Notes on a minibinder for thymidylate synthase

A glutamate just past the N-terminal strand of thymidylate synthase from Methanomicrobia offers a binder both a backbone to pair with and a charge to meet, in a site otherwise rich in hydrophobic side chains. All structures and binding effects here are computed rather than measured, and may be mistaken.

Target sequence: MAIVSEIHNDLLLELPTILNDSGIKAMIVPQESAAMIARPQVEEICDRERIEVVFPKPFCDLHLEPQDDKLLVQRFIAEFGIGRPEVRVEVDRRGRIAHVAVLRSASCGSTWFVAKQLESIEVENKRELYDRISESHHSYPCTASMEKDRELGDTILHRAGYIIRAAVEAVLL

Starting binder, 65 residues: GVEERKRKAKERAEKLEEEMRERGIKLSKDIIVLAIPNGPITEEEREELKEYIREYLEEMRRRYQ

Folding the sequences together gives this model.
Amino acid sequence: MAIVSEIHNDLLLELPTILNDSGIKAMIVPQESAAMIARPQVEEICDRERIEVVFPKPFCDLHLEPQDDKLLVQRFIAEFGIGRPEVRVEVDRRGRIAHVAVLRSASCGSTWFVAKQLESIEVENKRELYDRISESHHSYPCTASMEKDRELGDTILHRAGYIIRAAVEAVLL
Amino acid sequence: GVEERKRKAKERAEKLEEEMRERGIKLSKDIIVLAIPNGPITEEEREELKEYIREYLEEMRRRYQ
Repeated sequence: MAIVSEIHNDLLLELPTILNDSGIKAMIVPQESAAMIARPQVEEICDRERIEVVFPKPFCDLHLEPQDDKLLVQRFIAEFGIGRPEVRVEVDRRGRIAHVAVLRSASCGSTWFVAKQLESIEVENKRELYDRISESHHSYPCTASMEKDRELGDTILHRAGYIIRAAVEAVLL
Repeated sequence: GVEERKRKAKERAEKLEEEMRERGIKLSKDIIVLAIPNGPITEEEREELKEYIREYLEEMRRRYQ
């Protein structure tokens, strides 16, 4: 498994062949900036070289769809608990968040930071919950770009914030 | 220059490796972090950086034995 952090497009196009020659059969190419990458071309080369590739935008959106046949990426996510956040919420008898356990996290630690900031919030106060998630994530030194990404129609940093929010919502509804 | 790009590439990869280690990710020969800063490159620089990538991959496999 190669984790490819910011690489020139011309080199990215040649990387699958170099990785295959070295016996590396999977790569993760996180998209942390608004810079365009030659994704369709890289995917075509990886398919030819029999290399698994994923382009999470951002890295904390690393996940596989049910139809994906990427066993090496699946093993990485399962072994390290890295990717799209998954949490469990413990609520006290007053209806407040007592603890947020992190089951899978972003590589940068933002998931644990946000999880800690949710303690003591009343579960029924959805507005306060969402505001705290947004404020906590925005105050964390995330590497995701604040430039608007044309594919997302929003900033990559905002996308990362919505991913964490969705993880919390999934266990509170 | 190429030597500056190689130095920055090493530095960036080491920073990401440290962040992963702090999160309890066990780095091994099966997990290699690779970075090369963006910017225009000449054909000669591209070939030299490709050779750097091959050498870096070999070094990482040896390091994490």

Binder Asp30, Ile32, Leu34 and Ile36 form backbone hydrogen bonds along the target from Met1 to Glu6. On one side of this pairing, the binder's first helix and following loop cover target Ile3, Phe80 and Ile82. On the other, its second helix lies along the target helix bearing Leu11, Ile18 and Ser22.

The first variant combines Ile36Leu and Pro37Asn, and predicted binding is about unchanged. In the loop after the binder's strand, Leu36 adds a backbone hydrogen bond with target Ser5 but gives up isoleucine's contact with target Leu11. Asn37, like the proline, only grazes the target. The starting design remains the running best.

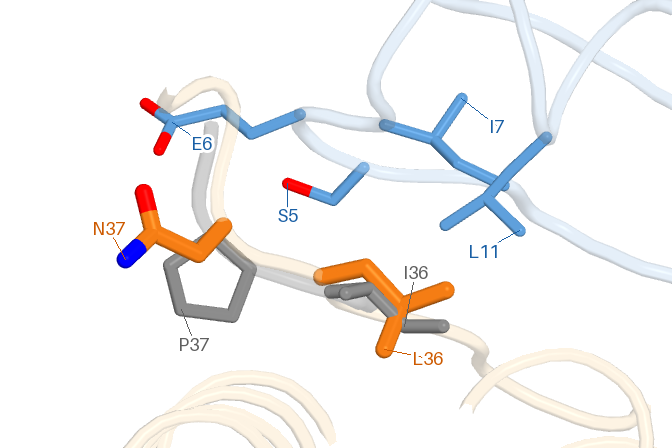
Ile36Leu and Pro37Asn, with old side chains in gray, new ones in orange, and target Ser5, Glu6, Ile7 and Leu11 in blue. Here and below, any dashes link polar atoms that lie close in one sampled model; the description keeps to bonds found in a majority of the models.

Arg61Gln, late in the second helix, is computed to be neutral and is not kept. Glutamine no longer rests against target Ser22, but its amide preserves the hydrogen bond to that residue's backbone, an interaction that needs no charge.

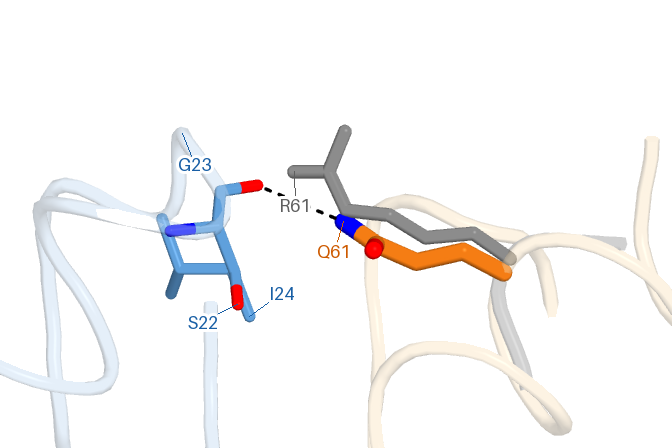
Arg61Gln beside target Ser22, Gly23 and Ile24.

Ile53Thr with Arg61His, both in the second helix, gives a predicted loss. Before the changes, Ile53 sits lightly against target Leu15 and Ile18, and Arg61 bonds to target Ser22. The variant cannot be placed reliably on the target, so its contacts are unknown. A polar threonine may suit that hydrophobic patch poorly, but either change could be responsible.

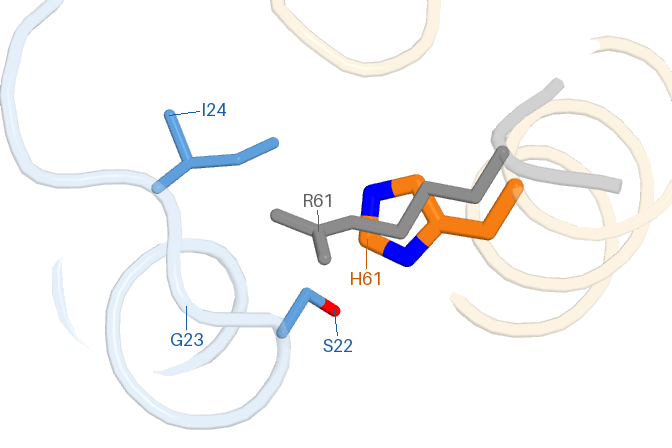
Arg61His near target Ser22, Gly23 and Ile24.

With Met20Leu and Ile25Val, the modelled interface improves. In the first helix, Leu20 meets target Phe59 where methionine met Ile3. In the next loop, the smaller Val25 keeps contact with target Phe80 and Ile82. Binder Arg23 also reaches target Ile82, and binder Asn38 bonds to target Glu6. The compact side chains may settle more closely into this hydrophobic patch, though their effects cannot be separated. Both are carried forward.

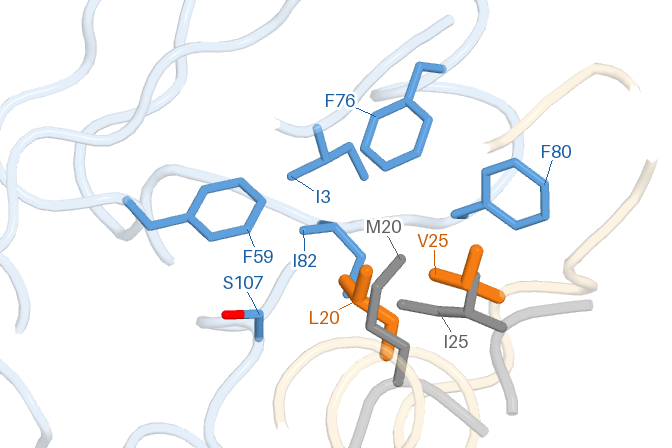
Met20Leu and Ile25Val among target Ile3, Phe59, Phe76, Phe80 and Ile82.

Asp30Glu and Leu57Lys together are predicted to diminish binding sharply. In the running best, Asp30 pairs its backbone with target Met1, and Leu57 in the second helix leans on target Leu19. No dependable bound arrangement emerges for the variant. A charge facing the target's hydrophobic helix is a plausible cause, although it is not tested alone.

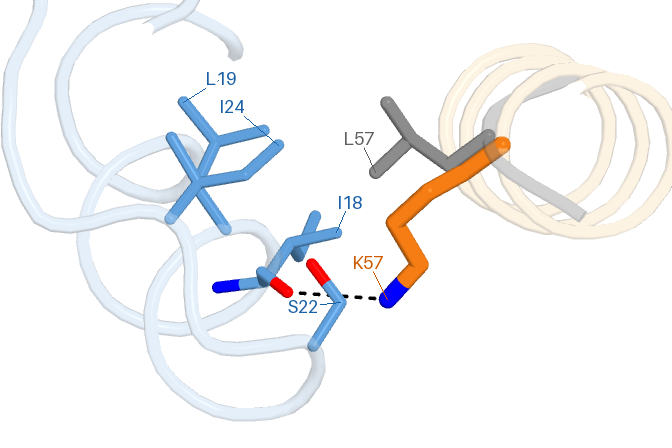
Leu57Lys facing target Ile18, Leu19, Ser22 and Ile24.

Glu19Trp, in the first helix, is computed to be unfavorable. Glutamate touches target Cys108, while tryptophan also spreads over target Ile82, Ala106 and Ser107 and bonds to the Ser107 backbone. However, binder Leu20 loses target Phe59, and binder Arg23 loses target Ser107 and Gly109. The large ring seems to make its contacts at its neighbors' expense.

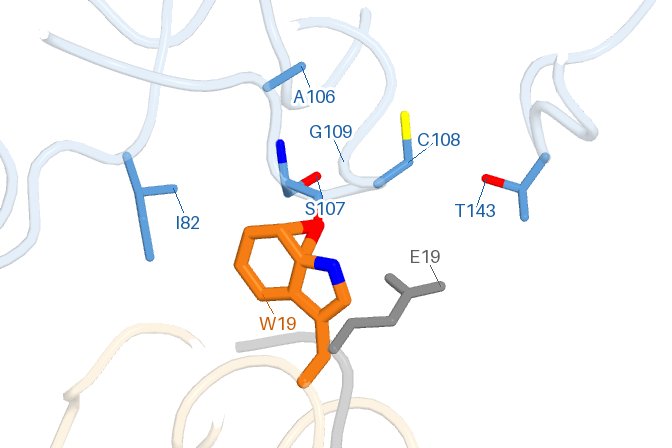
Glu19Trp with target Ile82, Ala106, Ser107, Cys108 and Gly109.

Ile32Trp, in the strand, brings a predicted loss. The backbone bonds to target Met1 and Ile3 persist, and the ring reaches target Ile24. Across the interface, binder Val25 parts from target Ile82 and binder Arg23 from target Gly109, suggesting that the bulk shifts how the binder sits.

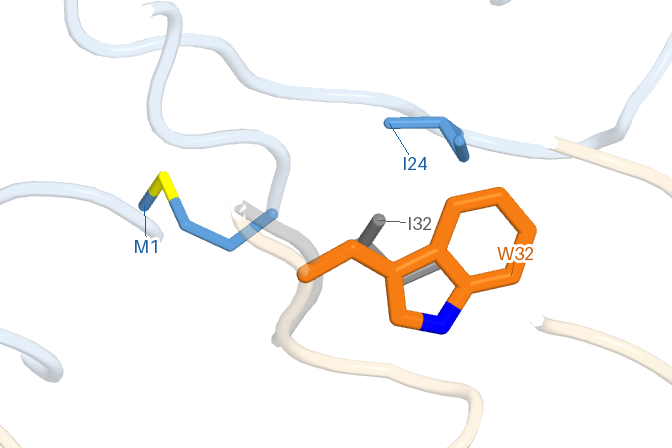
Ile32Trp beside target Met1 and Ile24.

Leu57Ile is predicted to boost binding and joins the running best. Leucine presses against target Leu19, whereas isoleucine only skims target Ile18, Leu19, Ser22 and Ile24. The position stays hydrophobic with a different branching pattern, but the contacts do not explain the gain.

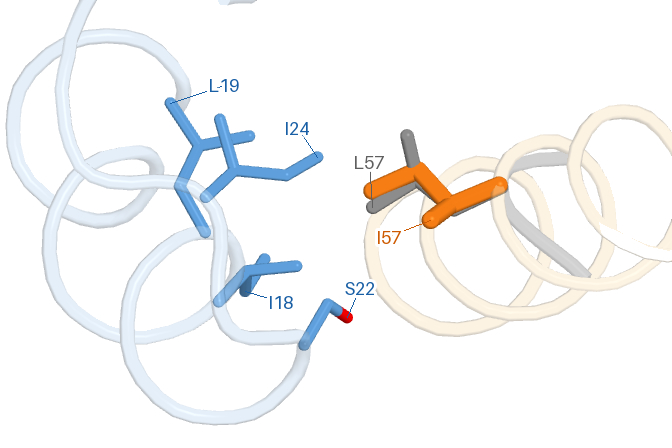
Leu57Ile with target Ile18, Leu19, Ser22 and Ile24.

Ile36Leu on its own leaves predicted binding about level and is set aside. Leucine reaches into a hydrophobic pocket formed by target Val4, Leu11, Leu12 and Leu15, but loses isoleucine's contact with target Ile7 and its backbone bond with Glu6. The added burial and lost pairing may cancel.

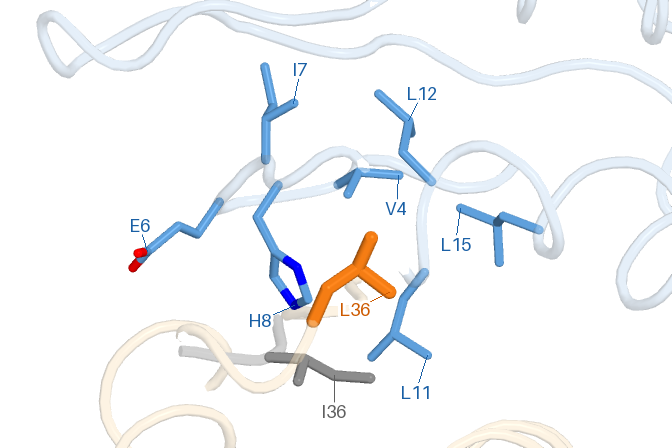
Ile36Leu among target Val4, Glu6, Ile7, Leu11, Leu12 and Leu15.

With Ala35Val and Arg46Gln, the modelled interface deteriorates. Val35, just past the strand, sits more firmly on target Ser5 than alanine does. In the second helix, Gln46 trades a salt bridge with target Asp10 for a hydrogen bond to target Glu14, and binder Asn38 loses its bond to target Glu6. The missing charge pair or crowding in the loop could each account for the result.

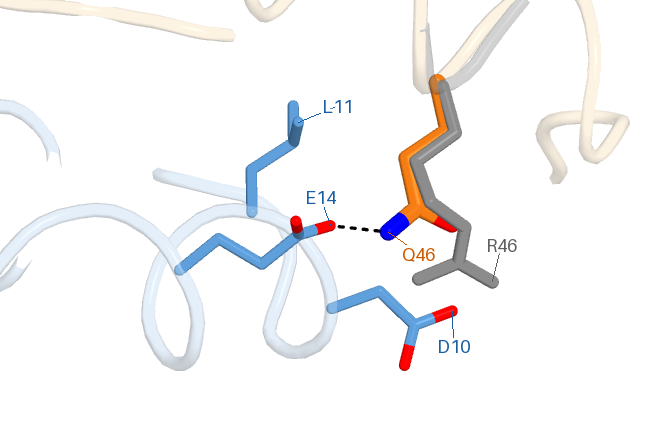
Arg46Gln near target Asp10, Leu11 and Glu14.

Arg12Glu, in the first helix, makes no clear difference to predicted binding and is not adopted. Arginine's salt bridge with target Glu6 disappears, and the new glutamate has little contact with that residue. Since even a charge reversal is tolerated, this bridge probably contributes little, as is common for charge pairs exposed to water.

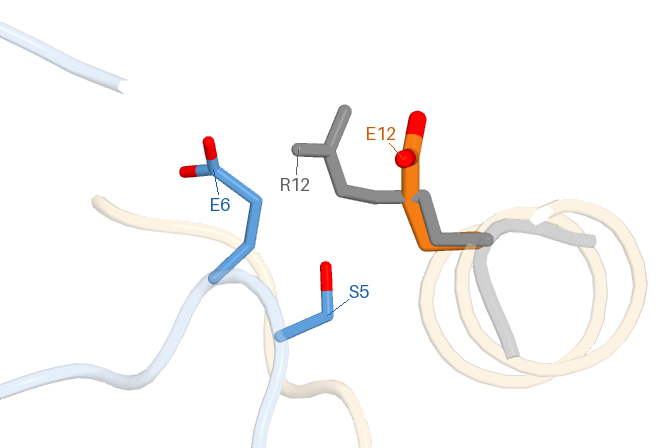
Arg12Glu beside target Ser5 and Glu6.

Val25Lys with Leu34Ala produces a large predicted loss. Lys25 stays on target Phe80 but leaves Ile82. In the strand, Ala34 retains the backbone bonds to target Ile3 and Ser5 but no longer reaches Leu15. Both changes remove hydrophobic contact, so although their shares are unknown, backbone pairing appears unable to make up for lost side-chain packing.

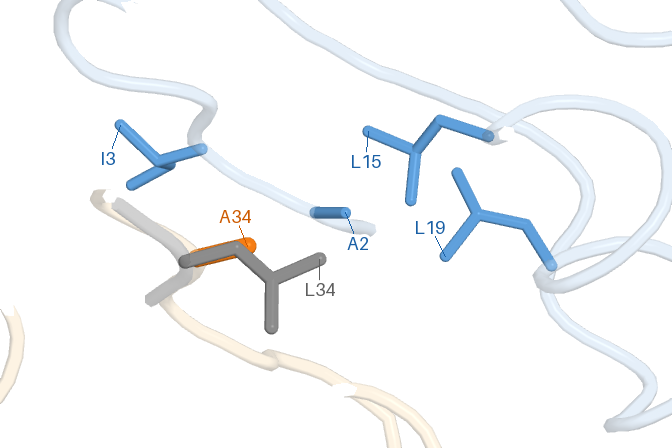
Leu34Ala with target Ala2, Ile3, Leu15 and Leu19.

Lys10Arg paired with Ile36Leu is computed to be favorable, and both enter the running best. This time Leu36 occupies the pocket of target Val4, Leu11, Leu12 and Leu15 while keeping the Ile7 contact and the Glu6 backbone bond. Binder Ile32 and Leu34 also gain packing. Neither lysine nor arginine at binder position 10 touches the target consistently. Because Ile36Leu alone is neutral on the same background, Arg10 may help indirectly, perhaps through the first helix in which it sits.

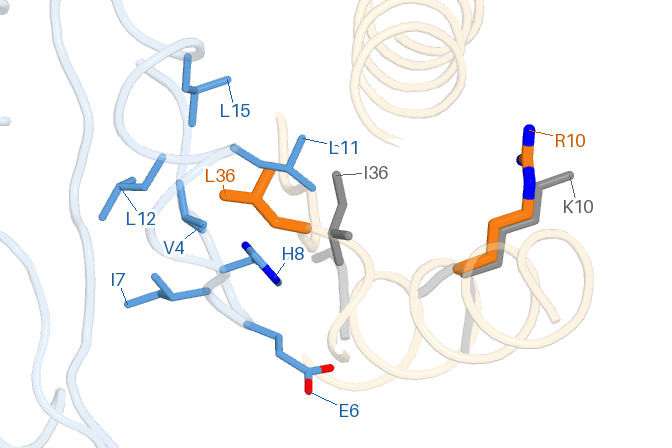
Ile36Leu and Lys10Arg, shown with target Val4, Glu6, Ile7, Leu11, Leu12 and Leu15.

Arg61Gln, made on the current running best, gives a predicted gain and is kept. Both side chains bond to the backbone of target Ser22. Elsewhere, binder Leu20 picks up target Ile3 while binder Leu34 loses target Val4. These shifts offer no clear explanation, and the earlier neutral result suggests that the effect depends on the surrounding sequence.

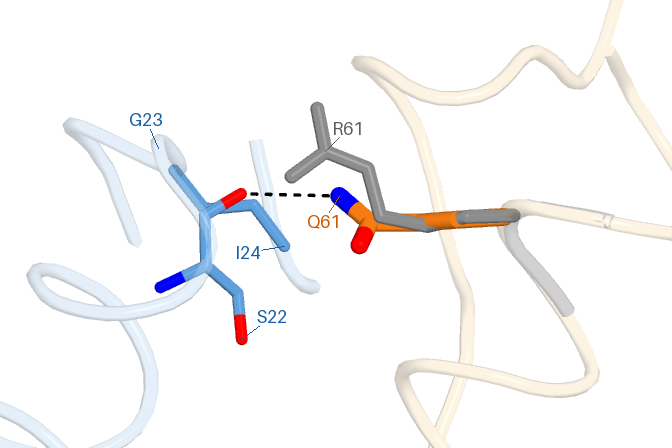
Arg61Gln next to target Ser22, Gly23 and Ile24.

Ala35Arg is computed to be strongly unfavorable. Alanine only brushes target Ser5 and Glu6, whereas arginine lies against Ser5 and forms a salt bridge with Glu6. Meanwhile binder Leu16, Glu19 and Leu20 lose target Ser5, Cys108 and Ile3, respectively. The long side chain may wedge the first helix away, costing more than the salt bridge returns.

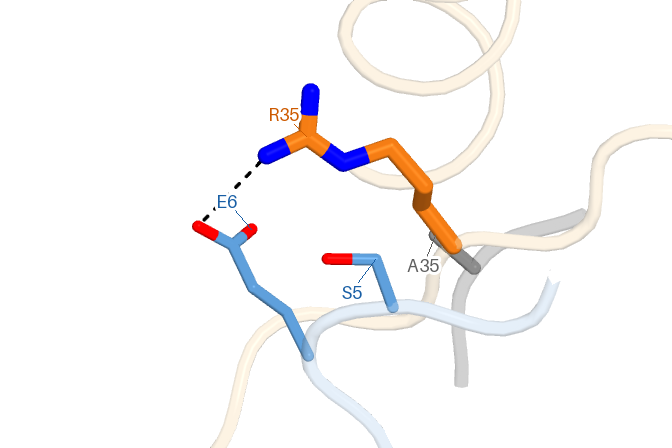
Ala35Arg beside target Ser5 and Glu6.

With Leu20Met and Ile57Val, the modelled interface deteriorates markedly. Met20 keeps target Phe59 but exchanges Ile3 and Ser107 for Phe76 and Ile82, and binder Lys26 comes off target Phe80. Val57 skims the same target residues as isoleucine. Both changes preserve hydrophobicity, so exact shape probably matters at one or both positions.

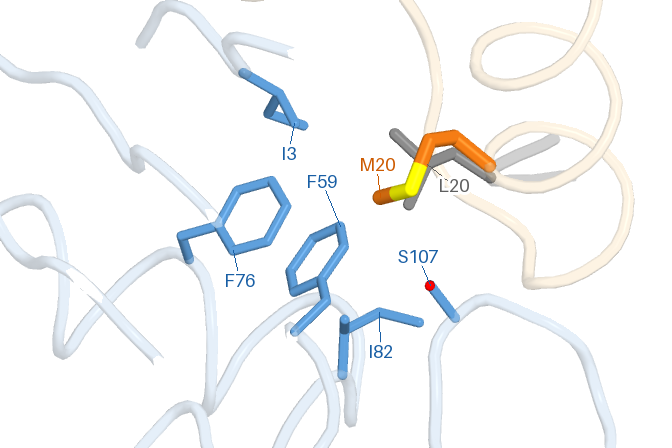
Leu20Met among target Ile3, Phe59, Phe76, Ile82 and Ser107.

Leu36Asn is predicted to diminish binding. Asparagine holds the backbone bond with target Glu6 and touches target Ile7 and Leu11, but lacks leucine's contacts with Val4 and Leu12. Although similar in size, its polar amide is presumably a poor match for a pocket lined with hydrocarbon.

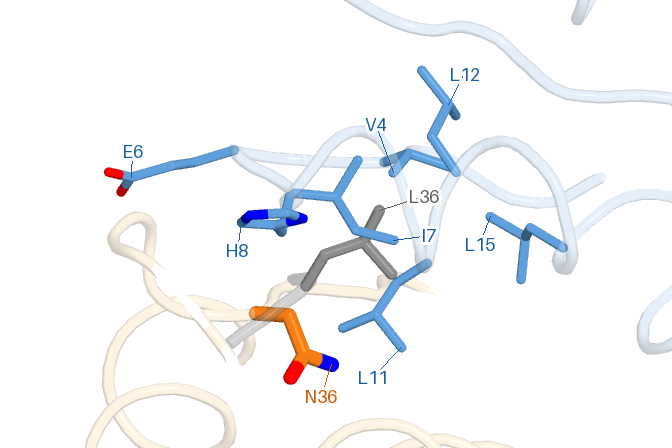
Leu36Asn with target Val4, Glu6, Ile7, Leu11 and Leu12.

Ile31Asn and Asn38Leu together give a large predicted loss. In the strand, Asn31 has only faint contact with target Phe80, on which isoleucine rests. In the loop, Leu38 touches target Glu6 and Ile7 but loses the hydrogen bond to Glu6, and binder Leu36 slips from target Val4 and Leu12. Either switch in polarity could be costly.

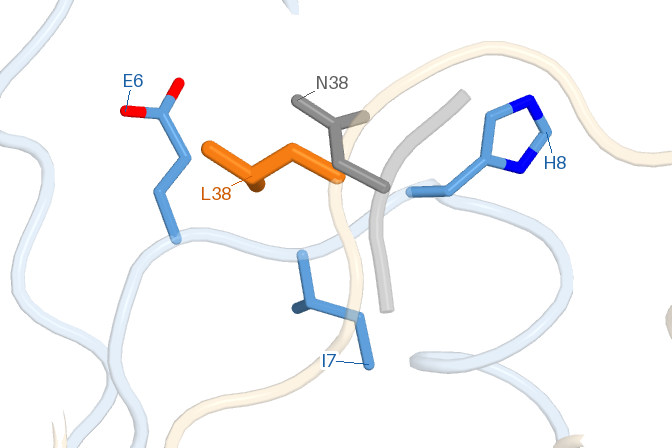
Asn38Leu near target Glu6, Ile7 and His8.

Val33Tyr, in the middle of the strand, is predicted to diminish binding greatly. Both side chains lie on target Ile3, but binder Leu16, Glu19 and Leu20 lose the same contacts as with Ala35Arg. Alternate residues of an extended chain point the same way, so bulk at 33 or 35 may displace the first helix in a similar manner.

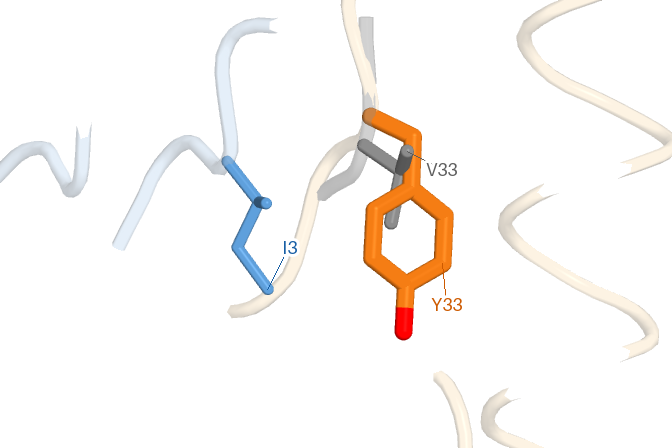
Val33Tyr beside target Ile3.

The overall best design carries Lys10Arg, Met20Leu, Ile25Val, Ile36Leu, Leu57Ile and Arg61Gln. It shows a large predicted gain over the start, and its interface is modelled with confidence.

Final sequence: GVEERKRKARERAEKLEEELRERGVKLSKDIIVLALPNGPITEEEREELKEYIREYIEEMQRRYQ

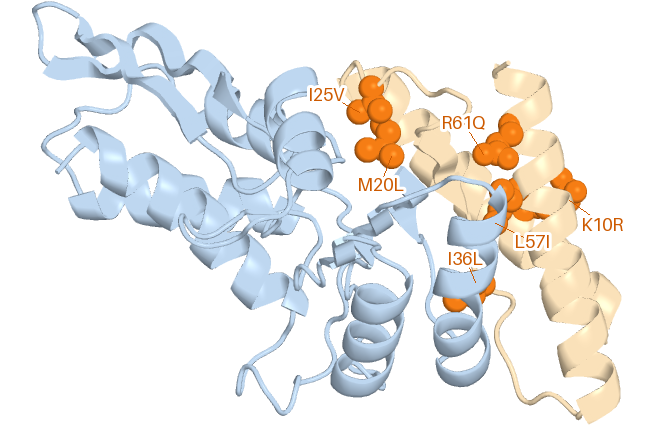
The whole final complex, with the target in pale blue, the binder in pale orange and side chains that differ from the start as orange spheres.

The predictions favor a binder that pairs its backbone with target Met1 through Glu6, using positions 30, 32, 34 and 36, and lays well-fitted hydrophobic side chains on both sides. On one side, binder Leu20, Val25 and Ile31 cover the patch of target Ile3, Phe59, Phe76, Phe80 and Ile82. On the other, binder Leu34 meets target Leu15, Ile53 meets target Leu11 and Ile18, and Leu36, favored together with binder Arg10, fills the pocket by target Val4 and Leu12. Isoleucine is preferred at 57 despite its light contact. Around this core, the favored design keeps polar partners: binder Asn38 for target Glu6, Arg46 for target Asp10, and Gln61 for the backbone of target Ser22. The charge at binder position 12 seems to matter little.

The predictions disfavor bulky replacements at binder positions 19, 32, 33 and 35, where local contacts persist or grow while others are lost. They also disfavor asparagine at 36 and, on the weaker evidence of paired changes, polar or charged residues at 25, 31, 53 and 57 or a shortened side chain at 34. A new contact is most likely to help predicted binding when the strand pairing and the packing on both sides remain in place.